Q: The target is the bacterial UDP-4-amino-4,6-dideoxy-N-acetyl-beta-L-altrosamine N-acetyltransferase: MREKNIRLRPISLNDTNNIVKWRNTDSVKQNLFTRDDITHEDHIKWFNNYVMKGLCSQFIIEIIEPSMDIGTVFIKNIDKKNDKGEFGIFIGEEEARGKGFGKTATKLILDHAFTELNLNRVYLSVFVDNLSGIKSYANAGFEQEGVLRQDYKYGNKYYDVLLMSILRHKWMEMKG

The starting minibinder, our first reference, is: SERARRYRRQEREIERFAGELREAFKDADFDLDAFLADAKREVGSDDQDYLDRLTQRLQDAAGNLIGGTR

Predicted starting complex, target first:
């Protein structure tokens, strides 16, 4: 899948060094509702038991020219009985943030989710104070569903979590 | 009703298996397909809806281990 100087490439074990590096970066960890570091072994075990079993669709976000891997985007917790899945994204390379690559990757994974995965609903969770993330998701067609009050705790602080989703019919109306 | 009580019992069993999966995943030799097969054998049910819910919930539990927590 490609659009404007980026493409989505299926994740492989060759990406393990980058995944571990990115996921252990503080700015990325804050977006994934986890603070624990992972090891190469943790990722490989998870990859073999989850990704390789087809339980999610995970891609590397790649700048085409010059060639550079910058992050990952995925649909996880795919539920084929209810035709839904959970969207996630992180841009691991700081220099690649704020340049529209995340927005383009989001568009590409939604196309994948509603066509190849044949889903009806794609959802996400985001901290209420992540205003730029919320705006980006809204521009991609996600709509707010509600706020889970104080759903996340870190240190002595509680954070509100916003639920957002996009349904297939809205995605169909937006695509041209 | 009896159906509702059976459903709630099944849901409690599923949550128990999800807890066991999170601990078993710490084992270097963890195999999700083997864990699922053992769980289905232990419940010994021919209720396909129950087996489908068990499978989905345990697969989701494995997926939620990204990042090493809950």
């Amino acid at each position: 899948m490609r659009e404007k100087n980026i493409r989505l490439r299926p994740i492989s074990l060759n990406d393990t060094n980058n995944i571990v590096k990115w996921r252990n970066t503080d700015s990325v960890k804050q977006n994934l509702f986890t603070r624990d570091d992972i090891t190469h072994e943790d990722h490989i075990k998870w990859f073999n038991n989850y990704v390789m079993k087809g339980l999610c669709s995970q891609f590397i976000i790649e700048i085409i020219e010059p060639s550079m891997d910058i992050g990952t985007v995925f649909i996880k917790n795919i539920d084929k009985k209810n035709d839904k899945g959970e969207f996630g994204i992180f841009i691991g390379e700081e220099e690649a943030r704020g340049k529209g690559f995340g927005k383009t990757a989001t568009k590409l994974i939604l196309d994948h989710a509603f066509t190849e995965l044949n889903l009806n609903r794609v959802y996400l969770s985001v901290f209420v104070d992540n205003l730029s993330g919320i705006k980006s998701y809204a521009n991609a067609g996600f709509e707010q569903e509600g706020v889970l009050r104080q759903d996340y705790k870190y240190g002595n602080k509680y954070y509100d979590v916003l639920l957002m989703s996009i349904l297939r019919h809205k995605w169909m109306e937006m695509k041209g | 009703s009896e159906r509702a009580r059976r459903y709630r019992r099944q849901e409690r069993e599923i949550e128990r298996f999800a807890g066991e999966l999170r601990e078993a995943f710490k084992d270097a030799d963890f195999d999700l397909d083997a864990f699922l097969a053992d769980a289905k054998r232990e419940v010994g049910s021919d209720d396909q809806d129950y087996l489908d819910r068990l499978t989905q919930r345990l697969q989701d539990a494995a997926g939620n281990l990204i990042g090493g927590t809950r």

A: All structures and binding effects here are computed, and would need confirming by experiment.

Q: Binder Ala62 makes a backbone hydrogen bond to target Trp46, and binder Thr69 grazes target Phe33. Is Ala62Val/Thr69Ser a stronger binder than the reference?

A: No, it is predicted to be much weaker. No reliable bound structure emerges, so the contacts offer no explanation.

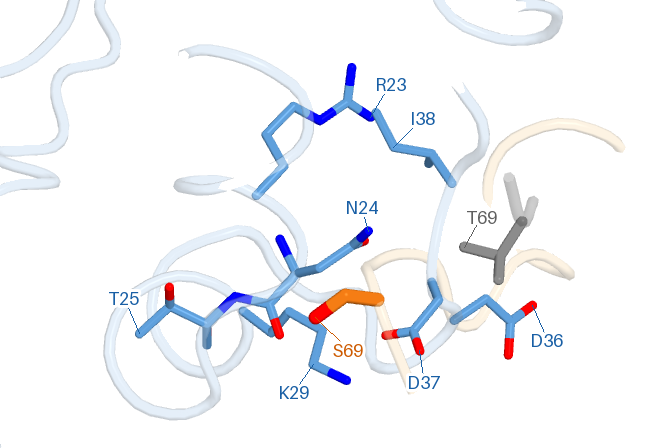
Thr69Ser, overlaid on the reference pose near target Arg23, Asn24 and Ile38, with the old side chain gray, the new one orange and target residues blue. These views use one predicted model apiece and draw its polar contacts as dashes; some don't hold up in repeat predictions, and the text doesn't count them.

Q: Binder Phe25 rests on target Lys45 and Trp46, and binder Asp33 forms a salt bridge with target Lys53. Any binding benefit from Phe25Ser/Asp33Asn?

A: None. It's a large predicted liability, with no dependable pose. Losing the ring, the charge or both could be responsible.

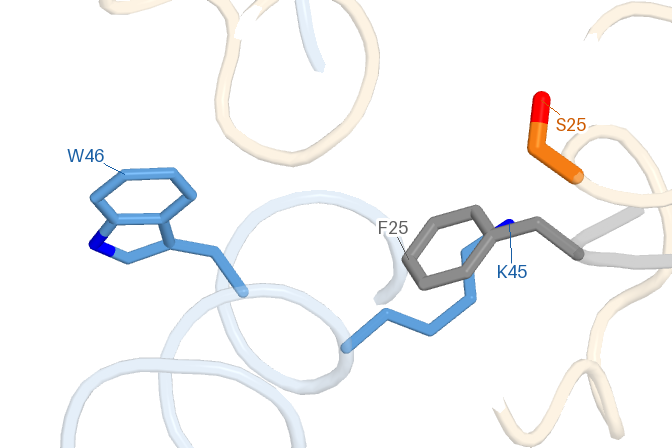
Phe25Ser with target Lys45 and Trp46.

Q: Binder Phe30, Asp60 and Ile66 touch target Asn49, Asn77 and Trp46, respectively. Can I order Phe30Tyr/Asp60Asn/Ile66Gln without worrying about losing binding?

A: No, predicted binding drops sharply, and the binder's placement becomes uncertain. Polar glutamine may suit Trp46 poorly, though that edit isn't isolated.

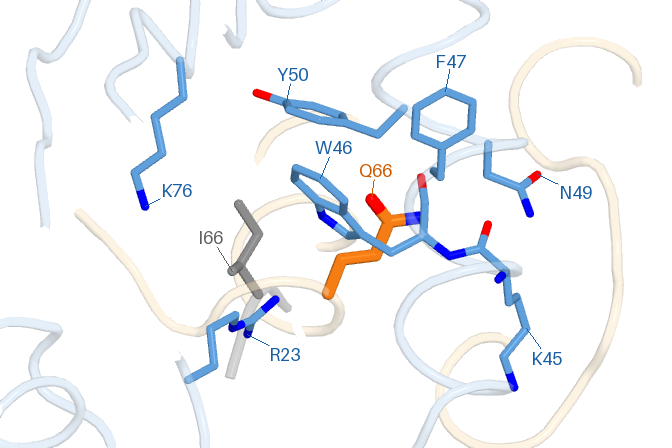
Ile66Gln, overlaid on the reference pose near target Arg23 and Trp46.

Q: In the binder's loops, Asp27 brushes target Lys45 and Gly67 brushes target Thr34. Would Asp27Asn/Gly67Phe be a gain or a loss?

A: A large predicted gain, and it becomes the reference. Phe67 nestles against target Arg23, Trp46, Phe74 and Phe90, while Asn27's backbone bonds to Lys45. Binder Gly68 and Thr69 gain hydrogen bonds to target Thr34 and Glu86. The ring plausibly anchors the tail in an aromatic pocket, though both edits arrive together.

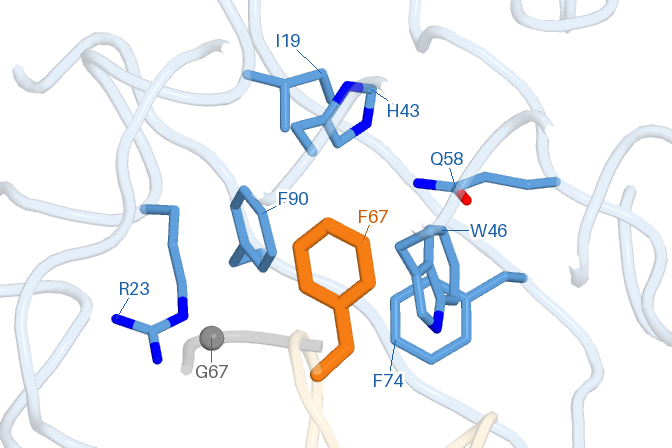
Gly67Phe, with the old binder overlaid on the new pose, among target Arg23, Trp46, Phe74 and Phe90.

Q: Binder Glu20 has no steady contact, Ala28 skims target Lys45, and Ala62 has its backbone bond to target Trp46. Does Glu20Ala/Ala28Pro/Ala62Val bind more strongly?

A: Yes, it is predicted to be stronger, and is the new reference. Val62 leans on target Tyr50, while Ala20 and Pro28 make little or no contact. Binder Phe67 gains a backbone bond to target Lys76, and Asn27 loses its own to Lys45. Valine may add useful nonpolar contact, but it also appears in the unsuccessful first variant, so context seems to matter.

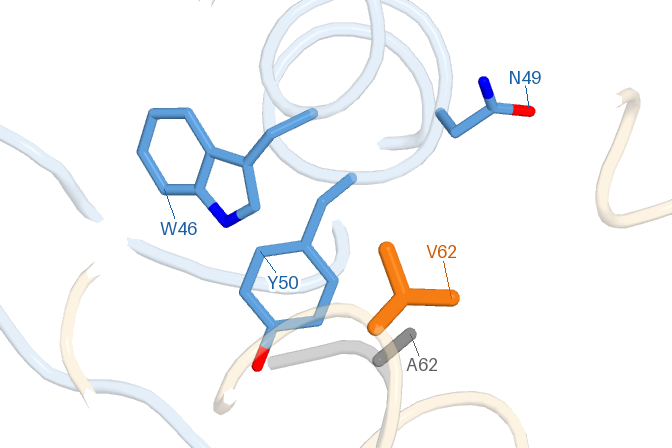
Ala62Val with target Trp46, Asn49 and Tyr50.

Q: Binder Pro28 lightly touches target Glu41 and Lys45, and binder Thr69 hydrogen-bonds to target Lys76 and Glu86. Does Pro28Ala/Thr69Val bring any benefit?

A: None, it's a heavy liability in the prediction. Ala28 touches what proline did, but Val69 loses both bonds and lies against target Leu32. Valine resembles threonine without the hydroxyl, which suggests that this charged patch favors a polar partner.

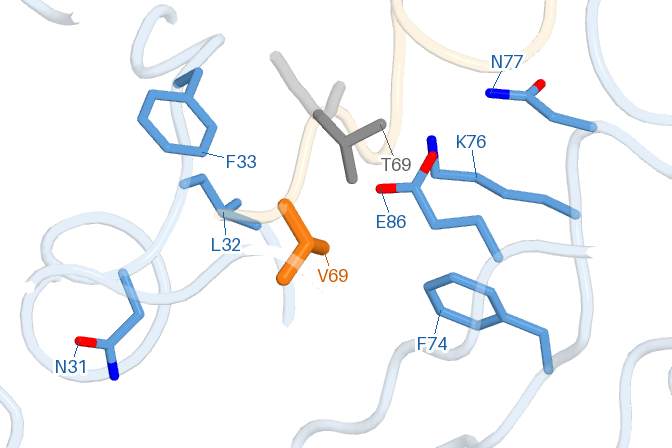
Thr69Val with target Leu32, Lys76 and Glu86.

Q: Binder Phe30 and Leu32 sit on target Asn49, Ile66 on target Ile38, Asp42 and Trp46, and Arg70 pairs with target Asp151. Is Phe30Asn/Leu32Ser/Ile66Arg/Arg70Asp safe to order?

A: No, expected binding falls steeply, with no trustworthy pose. Stripping out hydrophobic side chains could hurt, as could placing an acid near Asp151.

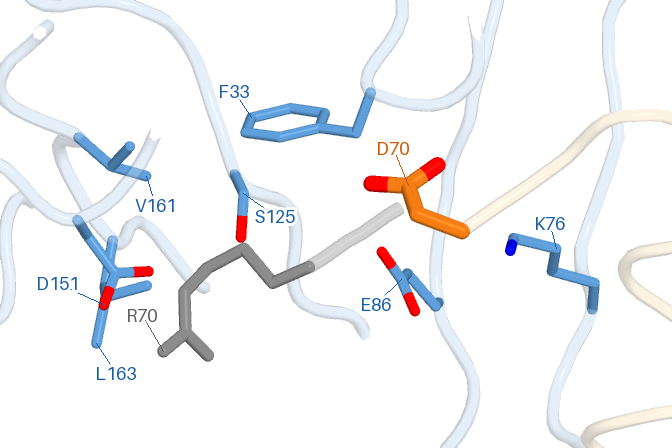
Arg70Asp, overlaid on the reference pose near target Phe33, Ser125 and Asp151.

Q: Binder Phe30, Gln59 and Asp60 meet target Asn49, Leu55 and Asn77, and Phe67 occupies the aromatic pocket. Is Phe30Met/Gln59Leu/Asp60Leu/Phe67Met a gain or a loss?

A: A large computed loss, without a convincing complex. Flexible methionine may replace a flat ring poorly, but the edits can't be separated.

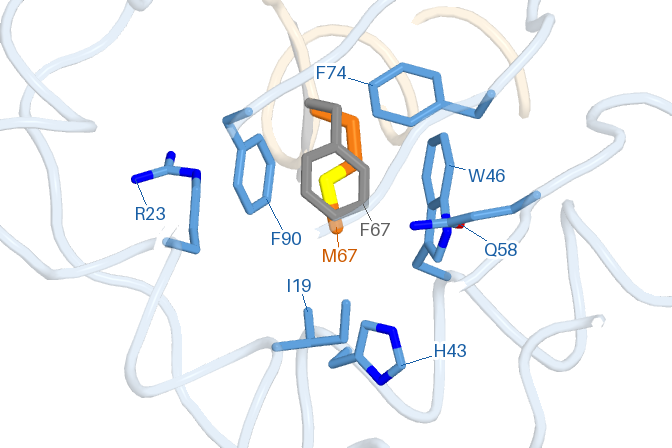
Phe67Met with target Arg23, Trp46, Phe74 and Phe90.

Q: Besides Phe67 in the pocket, binder Gly68 makes backbone bonds to target Phe33 and Thr34. Is Phe67Asn/Gly68Thr stronger than the reference?

A: No, it is modelled as weaker. Asn67 keeps target Trp46 and Phe74 and bonds to Gln58, but loses Arg23 and Phe90. Thr68 both bonds to and presses against Phe33 and Thr34. These additions apparently don't compensate for a less well filled pocket.

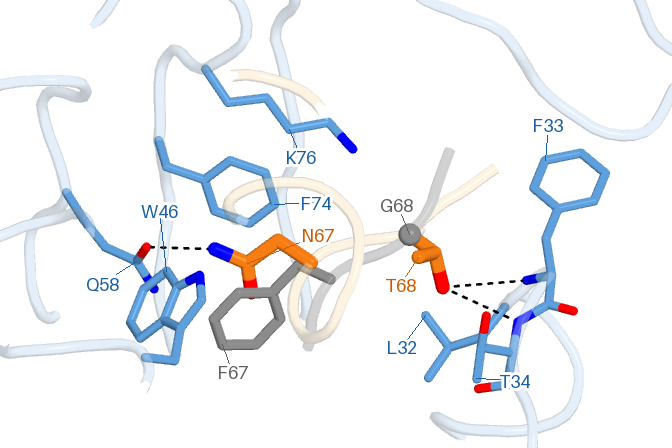
Phe67Asn/Gly68Thr with target Phe33, Thr34, Trp46, Gln58 and Phe74.

Q: Binder Asn64 hydrogen-bonds to target Lys76, and Phe30, Asp60 and Phe67 still meet target Asn49, Asn77 and the pocket. Any benefit from Phe30Leu/Asp60Asn/Asn64Lys/Phe67Ile?

A: None. The predicted cost is large, and the pose is unresolved. Lysine may repel Lys76, and isoleucine may fit the pocket badly.

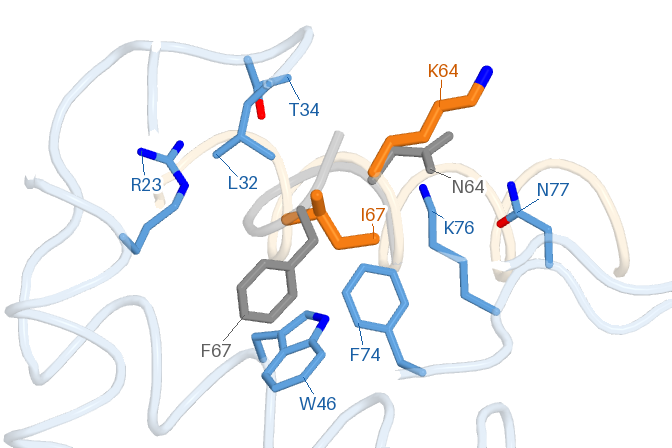
Phe67Ile and Asn64Lys, overlaid on the reference pose near target Trp46, Phe74 and Lys76.

Q: Binder Asn27 hardly reaches target Lys45, and binder Gln59 lies against target Leu55. Can I order Asn27Glu/Gln59Val without losing binding?

A: No, binding is expected to drop a long way. Glu27's backbone bonds to Lys45 and Val59 keeps Leu55, but binder Asp49 loses its salt bridge to target Lys81, and Phe67 its bond to target Lys76. The local contacts don't explain so large a fall.

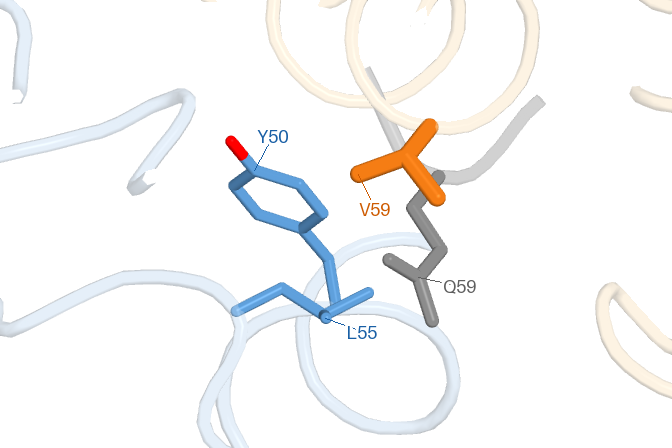
Gln59Val with target Tyr50 and Leu55.

Q: Binder Phe25 covers target Lys45 and Trp46, Gln56 bonds to the backbone of target Ile78, and Arg70 pairs with target Asp151. Would Phe25Glu/Gln56Glu/Arg70Phe be a gain or a loss?

A: A large predicted loss, with no credible placement. Each edit removes something potentially useful: a ring, a hydrogen-bond donor or a positive charge.

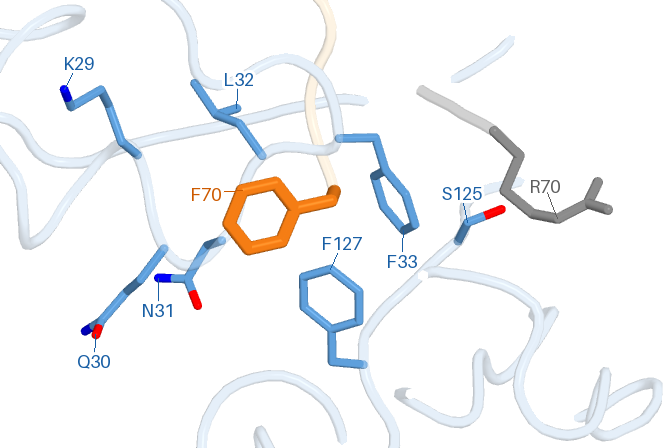
Arg70Phe, overlaid on the reference pose near target Phe33, Ser125 and Phe127.

Q: Binder Gly19 and Ala61 lack steady contacts, Leu65 grazes target Thr34, and Thr69 bonds to target Lys76 and Glu86. Is Gly19Glu/Ala61Val/Leu65Ile/Thr69Ser a stronger binder?

A: Yes, the prediction is stronger, and it takes over as the reference. Ser69 keeps the Glu86 bond, and binder Gly68's backbone now bonds to Lys76. The other edited residues add no contacts. Replacing glycine might steady the first helix, but the cause is unclear, particularly as Thr69Ser is also in the first variant.

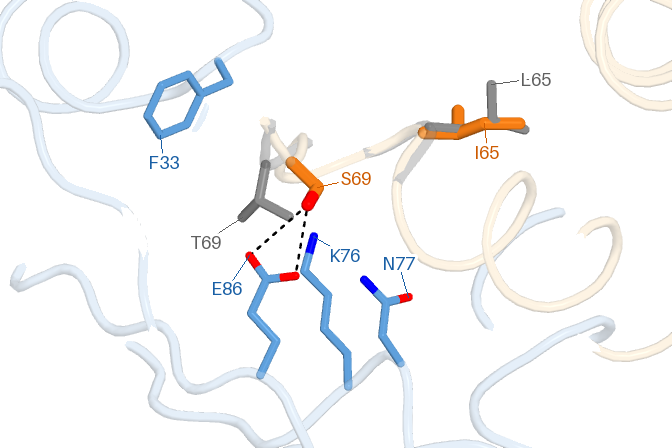
Thr69Ser and Leu65Ile with target Phe33, Lys76 and Glu86.

Q: Binder Asp31 skims target Asn49, Leu32 rests on it, Ile66 lies against target Trp46, and Phe67 fills the pocket, now reaching target Ile19. Does Asp31Gln/Leu32Asp/Ile66Arg/Phe67Leu offer any benefit?

A: None, it's a severe predicted liability with no settled pose. Charges at formerly hydrophobic positions and the missing ring are all suspects.

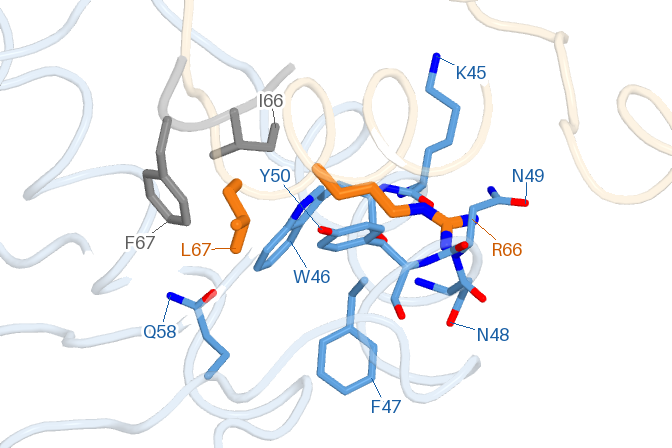
Phe67Leu and Ile66Arg, overlaid on the reference pose near target Trp46, Tyr50 and Gln58.

Q: Binder Leu32 touches target Asn49, Gln56 bonds to target Ile78, and Ile66 meets target Ile38, Asp42 and Trp46. Can I safely order Leu32His/Gln56Ile/Ile66Phe?

A: No, computed binding declines greatly. His32 and Phe66 keep the old contacts, but Ile56 loses its hold and binder Phe67 slips off target Ile19. The missing hydrogen bond, or crowding by Phe66, may be to blame.

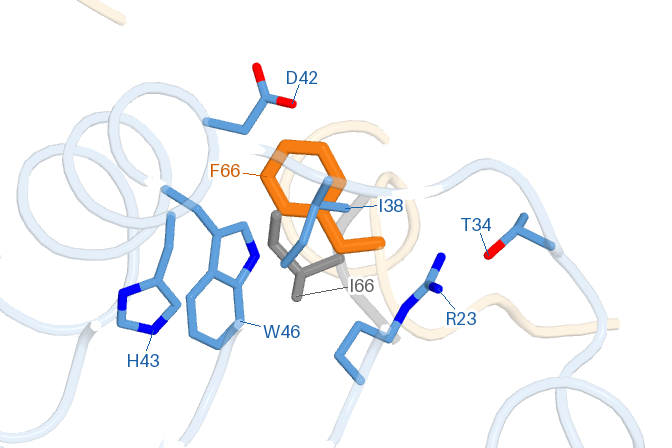
Ile66Phe with target Arg23, Ile38, Asp42 and Trp46.

Q: Binder Gly63 just reaches target Trp46, Tyr50 and Lys76. Binder Arg70 lies along target Ser125, Leu148 and Val161 and pairs with Asp151. Is Gly63Phe/Arg70Leu a gain or a loss?

A: A large predicted loss. Phe63 makes broad contact, including target Trp46, Tyr50 and Phe74, but binder Phe25 leaves Trp46, and Leu70 has only faint contacts and no salt bridge. The new ring may disturb its neighbors, and leucine lacks arginine's reach and charge.

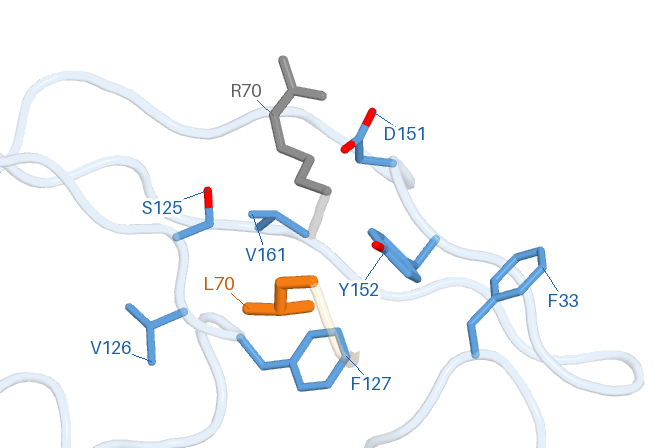
Arg70Leu with target Ser125, Val126, Phe127 and Asp151.

Q: Which design comes out best overall?

A: The one that accumulates Asp27Asn/Gly67Phe, Glu20Ala/Ala28Pro/Ala62Val and Gly19Glu/Ala61Val/Leu65Ile/Thr69Ser. It has a confidently modelled interface and is predicted to bind far better than the start.

Its sequence is: SERARRYRRQEREIERFAEALREAFKNPDFDLDAFLADAKREVGSDDQDYLDRLTQRLQDVVGNIIFGSR

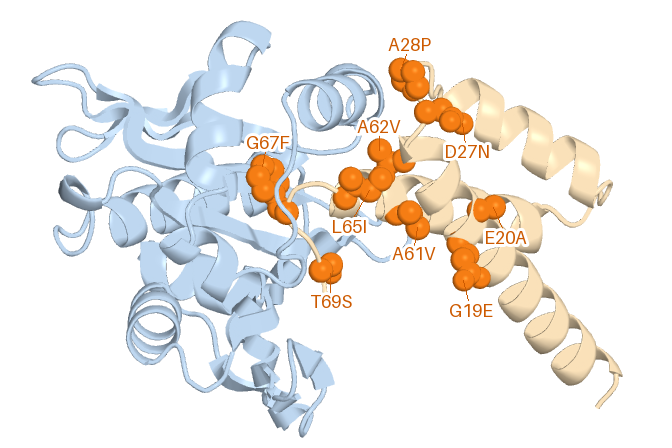
The final complex, with the target pale blue, the binder pale orange and side chains that differ from the start as orange spheres.

Q: What does this target want from a binder?

A: The predictions favor a well-anchored tail: Ile66 against target Ile38 and Trp46, Phe67 in the pocket lined by target Trp46, Phe74 and Phe90, a small hydroxyl side chain at 69 for target Glu86, and Arg70 for target Asp151.

Elsewhere, they favor hydrophobic binder residues at 25, 30, 32 and 62, along the target's Lys45 to Tyr50 stretch, and polar Gln56, Asp60 and Asn64 facing target Lys76 to Ile78.

They disfavor replacing Phe67 or Arg70, removing the hydroxyl at 69, or making the hydrophobic positions polar. Added bulk at 63 or 66 also accompanies predicted losses. Every variant combines edits, so these preferences remain inferences.